Side-chain requirements of a minibinder against the flagellar chaperone FliS

The target was the flagellar secretion chaperone FliS from a Bdellovibrionales bacterium: MNNKKPINAYRTTQANTASRGTLLLMMYEGAIRFIRLAIAANEQGKHDEKLEKIKRARAIVQELQRTLDYEKGGSLAFQLDRLYGFVNNRLMRGSIEKEPKVLEEAIEVLQTLLGGWREAVQNFEHSDKAVQKTNK

The starting design was an 85-residue minibinder: MEELIEFFKENNEPESQLKILIALLDVLRIIIKFLEERLEEAEDDDDDDDDDIEEIKSELNSFKSNLKELISIIKKEKKKIKKKQ

Here is the predicted structure of the unmutated complex.
């Protein structure tokens, strides 16, 4: 029946390591890092470097968009697509505009989404968090 | 993403789904705030740029519609959790 969660918004390959969802979190973190590097390059007047970092961030966001699974994700996948579209728009404008405001907006959106995904992953791994073993 | 699918499938936890939906709600509010700030700036500018203002208004309306839809979904999910309790 409807035993499977409608939260399925992405197509993925199974990772061989780490906790579930780690790849998704790393993609968000990578995109945010590249945007921050673009802002730093912008402050230094390094426009070629700025454009390169924006391209890398866009590639990650586009991959997030491309891997959405609308059949299983339904409304969630549709909403995420809209939000990634906004982020892509801000990154495109950031390539042209001197001021980094639109890049900072992109970061705030991605960081808020990342926070939500982190909470969802932690909630699932509630018992697994106790298995921090002998961390010395 | 199959790892996330298996994660929620095995857990079958409405609470985890609700947390993600609330994060989406927070993002939609943030985007609406950014667009409202843009609209205010565009209306205060004496430029004859009515096309930009209408584009911002159209985008703002689209995200506000998405916000209304998401609030309805969240209310339904909260109802399901409450009913199970």
């Amino acid at each position: 029946m409807n035993n499977k969660k409608p939260i399925n918004a992405y197509r993925t390959t199974q990772a061989n390591t780490a906790s579930r969802g780690t790849l998704l979190l790393m993609m968000y973190e990578g995109a945010i890092r590249f945007i921050r590097l673009a802002i730093a390059a912008n402050e230094q007047g390094k426009h070629d470097e700025k454009l390169e970092k924006i391209k890398r961030a866009r590639a990650i966001v586009q991959e997030l968009q491309r891997t959405l699974d609308y059949e299983k994700g339904g409304s969630l996948a549709f909403q995420l697509d809209r939000l990634y579209g906004f982020v892509n728009n801000r990154l495109m404008r950031g390539s042209i505009e001197k001021e980094p405001k639109v890049l900072e907006e992109a970061i705030e959106v991605l960081q808020t989404l990342l926070g939500g995904w982190r909470e969802a992953v932690q909630n699932f791994e509630h018992s697994d968090k106790a298995v921090q073993k002998t961390n010395k | 993403m199959e790892e996330l699918i298996e994660f929620f499938k095995e857990n079958n936890e409405p609470e985890s789904q609700l947390k993600i939906l609330i994060a989406l709600l927070d993002v939609l509010r943030i985007i609406i705030k950014f667009l409202e700030e843009r609209l205010e700036e565009a209306e205060d500018d004496d430029d004859d740029d009515d096309d930009d203002i209408e584009e911002i208004k159209s985008e703002l309306n689209s995200f506000k519609s998405n916000l209304k839809e998401l609030i309805s979904i969240i209310k339904k999910e909260k109802k399901k959790i409450k009913k199970k309790q």

The site was largely helical. The binder's second helix lay along a hydrophobic stretch of FliS that included Leu76, Leu83, Phe86, Val109 and Trp117. Its first helix met target Arg20 and Phe124, and its third reached target Arg82 and Phe86. All structures and outcomes described here were computed, and none was tested experimentally. Each variant was compared with the reference, the best design up to that point.

The Asn11Gly swap probably left predicted binding about as tight as before. This binder loop residue had rested against target Phe124, which glycine only grazed, while binder Phe8 gained a contact with target Leu76. The asparagine side chain appeared dispensable, but the swap was not retained.

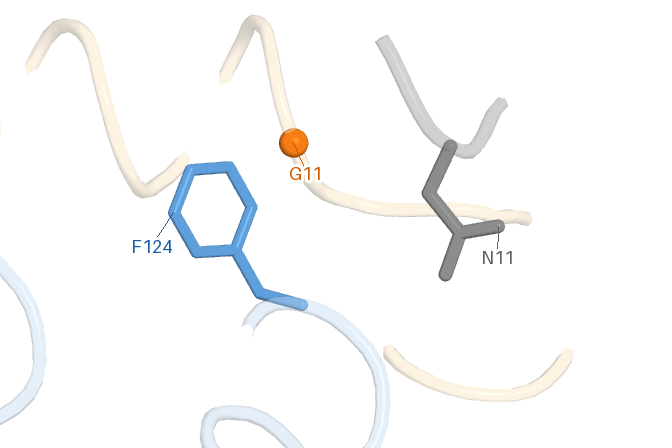
Asn11Gly near target Phe124, with the old binder laid onto the new pose (old side chain gray, new one orange, target residues blue). Here and below, any dashes link polar atoms that lie close in one sampled model; the text goes by what most predictions agree on, which may be fewer bonds.

With Phe7Met and Ser16Lys applied together, predicted binding stayed flat. In the first helix, methionine kept the contact with target Phe124 but lost those with Arg20 and Val121. In the second, lysine lay against target Asn123, to which serine had hydrogen-bonded. The reference was unchanged.

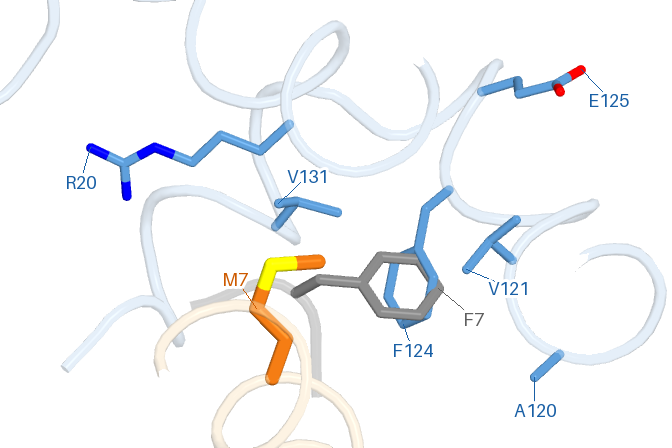
Phe7Met among target residues including Arg20, Val121 and Phe124.

Phe7Ile with Val27Leu gave what was predicted to be a poorer binder than the reference. The variant could not be placed reliably on FliS. Binder Val27 had sat among target Leu83, Val109, Thr112 and Leu113, where a longer side chain may not fit, although the loss of the ring at binder position 7 could also have contributed.

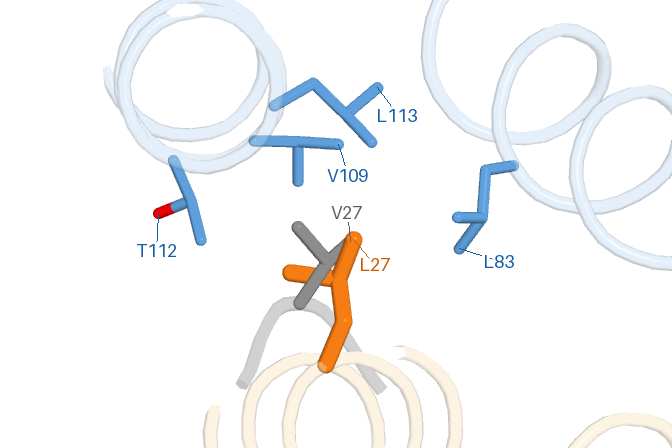
Val27Leu with target Leu83, Val109, Thr112 and Leu113.

For Glu13Arg, the computed verdict was neutral. The loop glutamate had no persistent partner, whereas arginine reached target Phe124. This additional contact brought no evident benefit, and the swap was set aside.

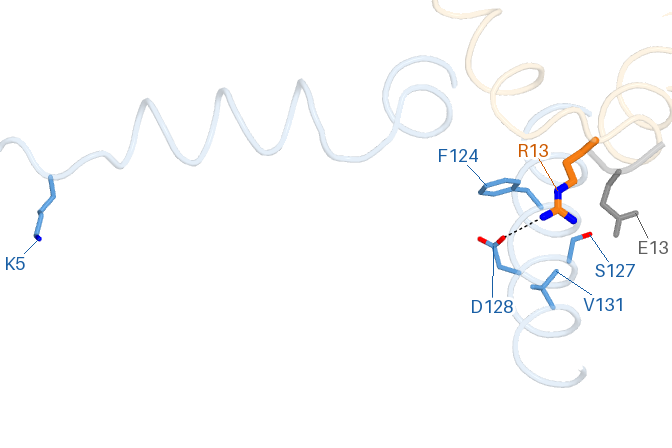
Glu13Arg near target Phe124, Ser127 and Asp128.

The calculations indicated that Asn11Gly with Leu35Val strongly disfavored complex formation. No dependable binding arrangement emerged. Because Asn11Gly alone had been neutral, suspicion fell on Leu35Val or the combination. Binder Leu35 had only brushed target Phe86, so the cost may have come from valine's poorer suitability for the second helix.

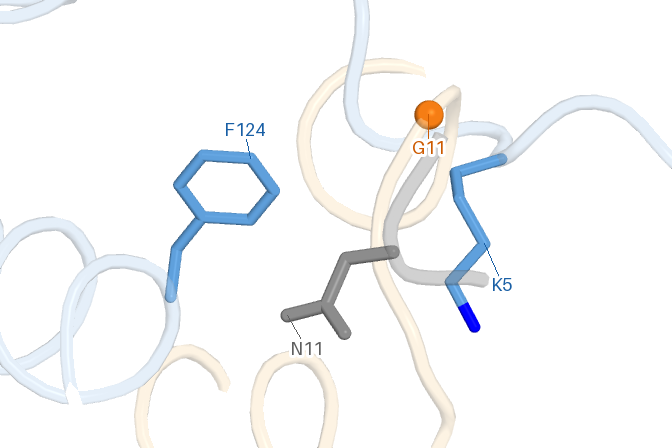
Asn11Gly near target Lys5 and Phe124, with the variant laid onto the earlier design's pose.

When introduced together, Glu41Asp and Phe63Pro impaired predicted binding. The binder's position became uncertain. Its Glu41 had formed a salt bridge with target Lys101, and its Phe63 had leaned on target Phe86. A shorter acid might not reach the lysine, and proline might distort the third helix, but these effects were not separated.

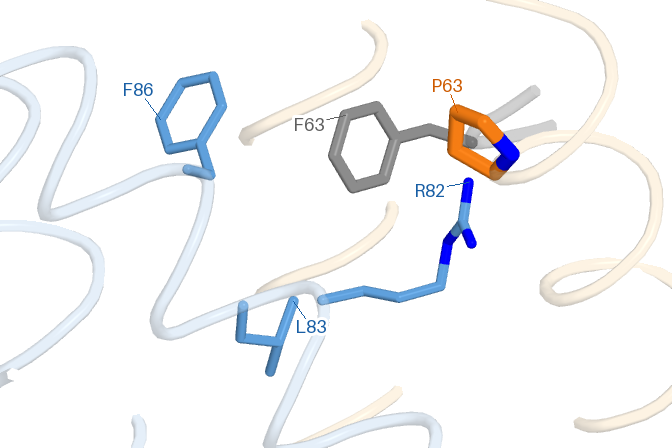
Phe63Pro with target Arg82, Leu83 and Phe86.

Glu3Leu with Glu69Asp probably left modelled affinity where it was. Leucine kept the contact with target Arg20 and added Leu23, while aspartate lost a marginal contact with target Gln79. The binder shifted, gaining contacts through its first helix and losing some with target Leu83 and Phe86, changes that may have cancelled. The starting design remained the reference.

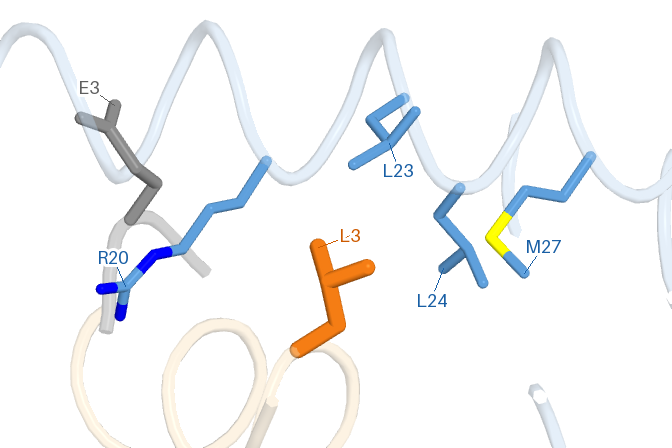
Glu3Leu near target Arg20, Leu23 and Leu24, with the old binder laid onto the new pose.

With Glu3Gly applied, predicted binding went up. Glycine gave up the glutamate's contact with target Arg20, but binder Met1 now met target Leu23, and binder Glu6 hydrogen-bonded to the backbone of target Asp69. Some packing on target Phe124 and Leu76 was lost. Since the leucine variant had also removed the charge without benefit, glycine's flexibility plausibly helped the amino terminus resettle. This variant became the reference.

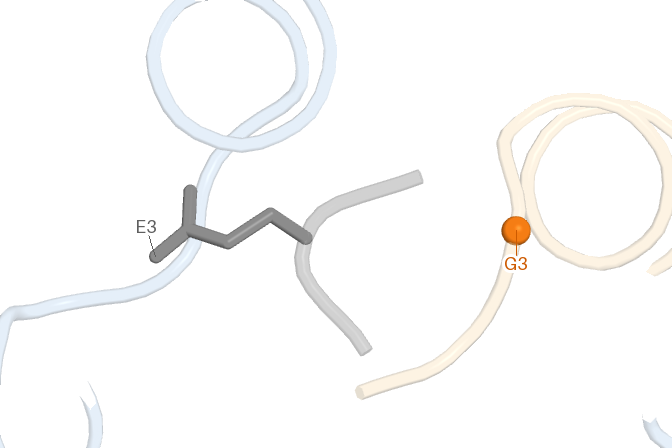
Glu3Gly, with the old binder laid onto the new pose and no target residue close enough to draw.

Glu69Gln gave a binder expected to be on par with the new reference. The third-helix glutamate had only skimmed target Ser75 and Gln79, and glutamine skimmed Gln79 alone. Charge seemed to matter little here, and glutamate was kept.

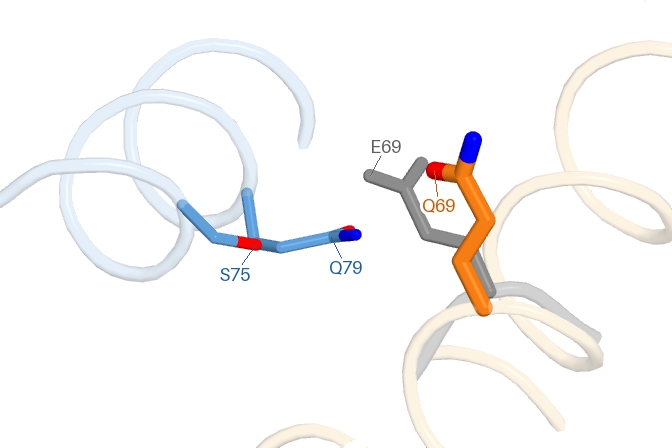
Glu69Gln beside target Ser75 and Gln79.

For Glu6Arg with Phe7Ile, the predicted verdict was unfavorable. Arginine forfeited the hydrogen bond to target Asp69 and brought positive charge near target Arg20 and Lys72. Isoleucine retained target Arg20 but lost Thr17 and Phe124. Repulsion, reduced packing or both could have been responsible.

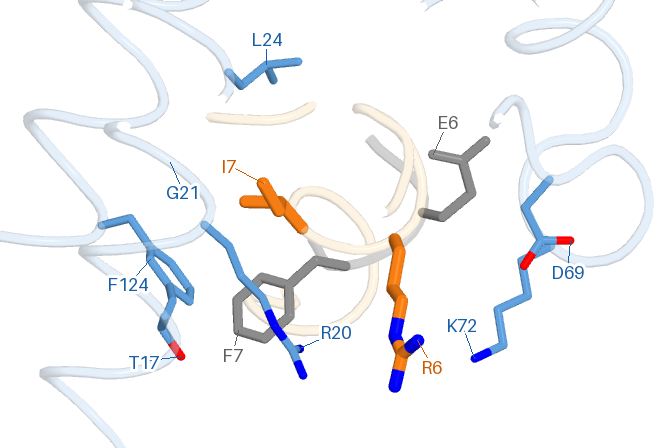
Glu6Arg and Phe7Ile with target residues including Arg20, Asp69, Lys72 and Phe124.

According to the calculations, Ile31Trp with Phe63Trp strongly disfavored the complex. No trustworthy placement was found. Binder Ile31 had contacted target Phe86 and Val109, and binder Phe63 had contacted target Arg82 and Phe86. Two bulky indole rings around the same phenylalanine probably overcrowded the interface.

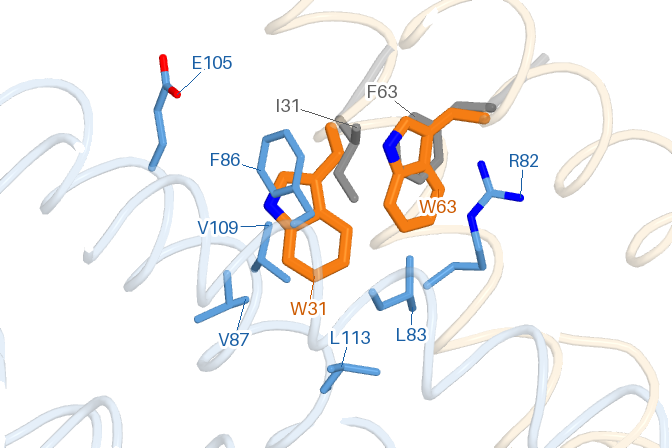
Ile31Trp and Phe63Trp around target Arg82, Phe86 and Val109, with the variant laid onto the earlier design's pose.

Introduced together, Ala23Pro and Asn66Asp greatly improved predicted binding. In the second helix, alanine had scarcely reached target Thr112 and Gly116, whereas the proline ring settled against Gly116 and Trp117. Proline often strains a helix, but a target glycine may leave a hollow that suits its compact ring. In the third helix, aspartate kept the asparagine's contact with target Gln79, added a backbone hydrogen bond to it, and formed a salt bridge with target Arg82. Binder Glu6 also exchanged its hydrogen bond to target Asp69 for a salt bridge with Lys72. Neither swap could be credited alone, and both joined Glu3Gly in the reference.

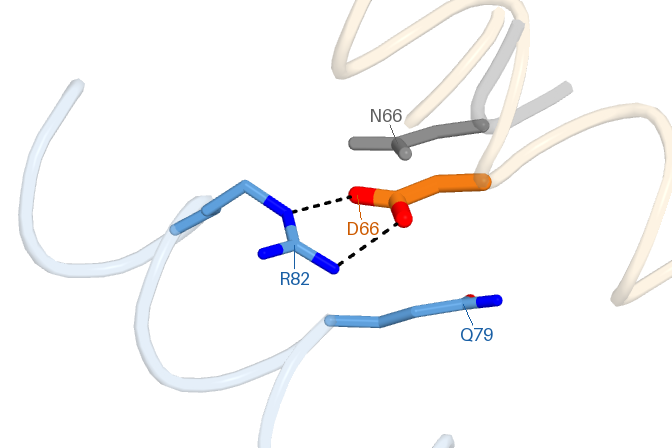
Asn66Asp with target Gln79 and Arg82.

Ser16Pro probably left the binder holding FliS far less tightly, as modelled. Neither residue had a lasting target contact, and the loss of the salt bridge between binder Glu6 and target Lys72 hardly explained so large a change. Another proline may have altered the beginning of the second helix.

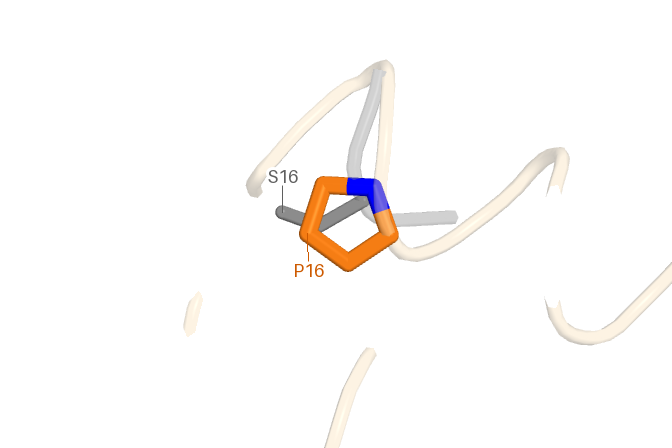
Ser16Pro, with no target residue near enough to draw.

With Leu24Ile applied, predicted binding went down. The second-helix leucine had touched target Leu76, while isoleucine met Leu80 and Trp117 instead. Despite new polar contacts elsewhere, binder Asn11 lost target Phe124, binder Phe63 lost target Leu83, and binder Asp66 lost its hydrogen bond to target Gln79. Branching nearer the backbone may have changed how the helices sat.

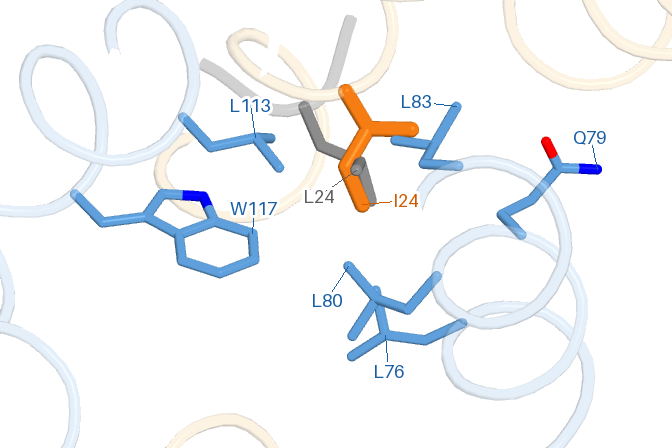
Leu24Ile among target residues including Leu76, Leu80 and Trp117.

Leu21Ile gave what was expected to be a far poorer binder than the reference. Both side chains merely grazed target Leu76, so the local contacts offered no explanation. Binder Ile31 and Phe63 lost their packing on target Leu83, and the hydrogen bond to target Gln79 disappeared, suggesting an indirect effect through the binder's own packing.

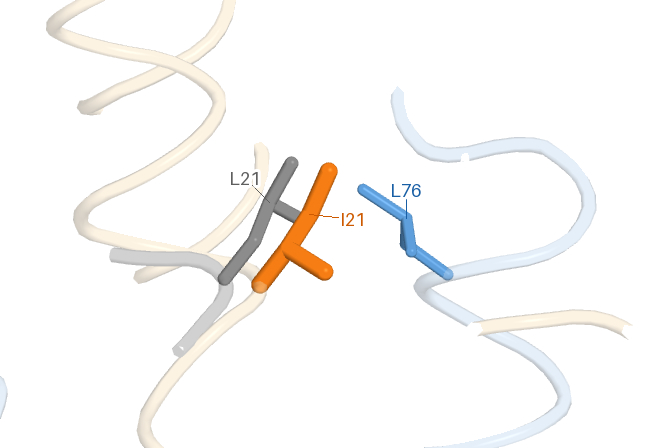
Leu21Ile beside target Leu76.

For Val27Ile, the computed verdict was strongly unfavorable. The binder no longer had a well-defined position on FliS. Isoleucine adds only a methylene group, so the pocket formed by target Leu83, Val109, Thr112 and Leu113 seemed already filled by valine. This agreed with the poorer prediction for the variant containing Val27Leu.

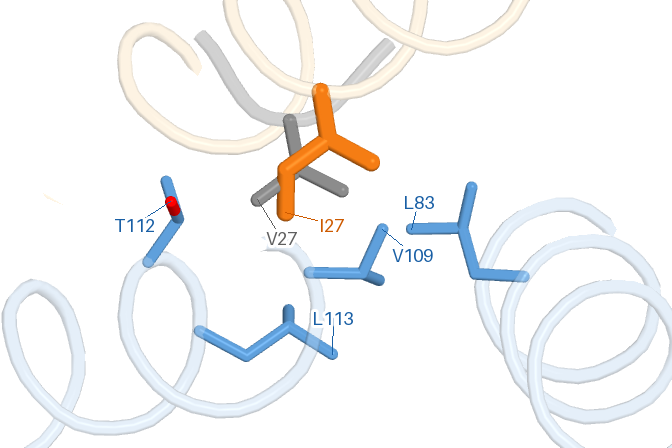
Val27Ile with target Leu83, Val109, Thr112 and Leu113.

The best design overall carried Glu3Gly, Ala23Pro and Asn66Asp, had a confidently modelled interface, and was predicted to bind far better than the starting design: MEGLIEFFKENNEPESQLKILIPLLDVLRIIIKFLEERLEEAEDDDDDDDDDIEEIKSELNSFKSDLKELISIIKKEKKKIKKKQ

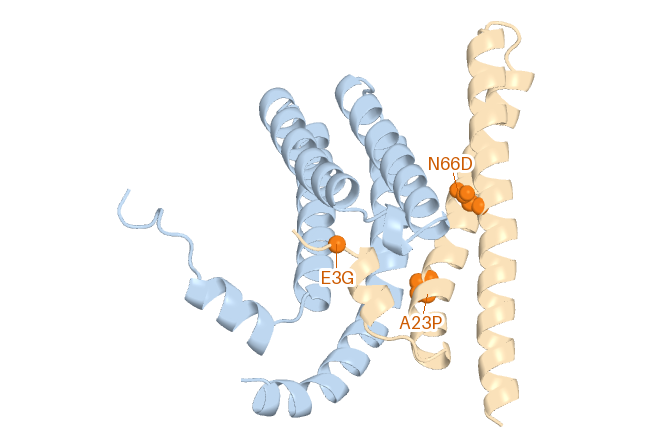
The final complex, with the target pale blue, the binder pale orange and the side chains that differ from the start as orange spheres.

Taken together, the predictions favored a closely fitted hydrophobic face on the binder's second helix. Val27 occupied the pocket beside target Leu83 and Val109, Leu24 met target Leu76, and binder Ile31, Phe34 and Leu35 joined the third helix's Phe63 around target Phe86. They also favored glycine at binder position 3, and the pairing of a compact Pro23 against target Gly116 and Trp117 with an acidic Asp66 facing target Arg82. Around this core, binder Phe7 lay against target Phe124, and binder Glu6, Glu10 and Glu41 paired with target Lys72, Arg20 and Lys101, respectively.

Binder positions 11, 13 and 69 tolerated the swaps tried. The predictions argued against enlarging Val27, replacing Leu21, Leu24 or probably Leu35 with beta-branched residues, and placing proline at position 16. Less certainly, because the evidence came from paired swaps, they disfavored tryptophans at binder positions 31 and 63, arginine at 6, isoleucine at 7, and proline at 63 combined with a shortened acid at 41.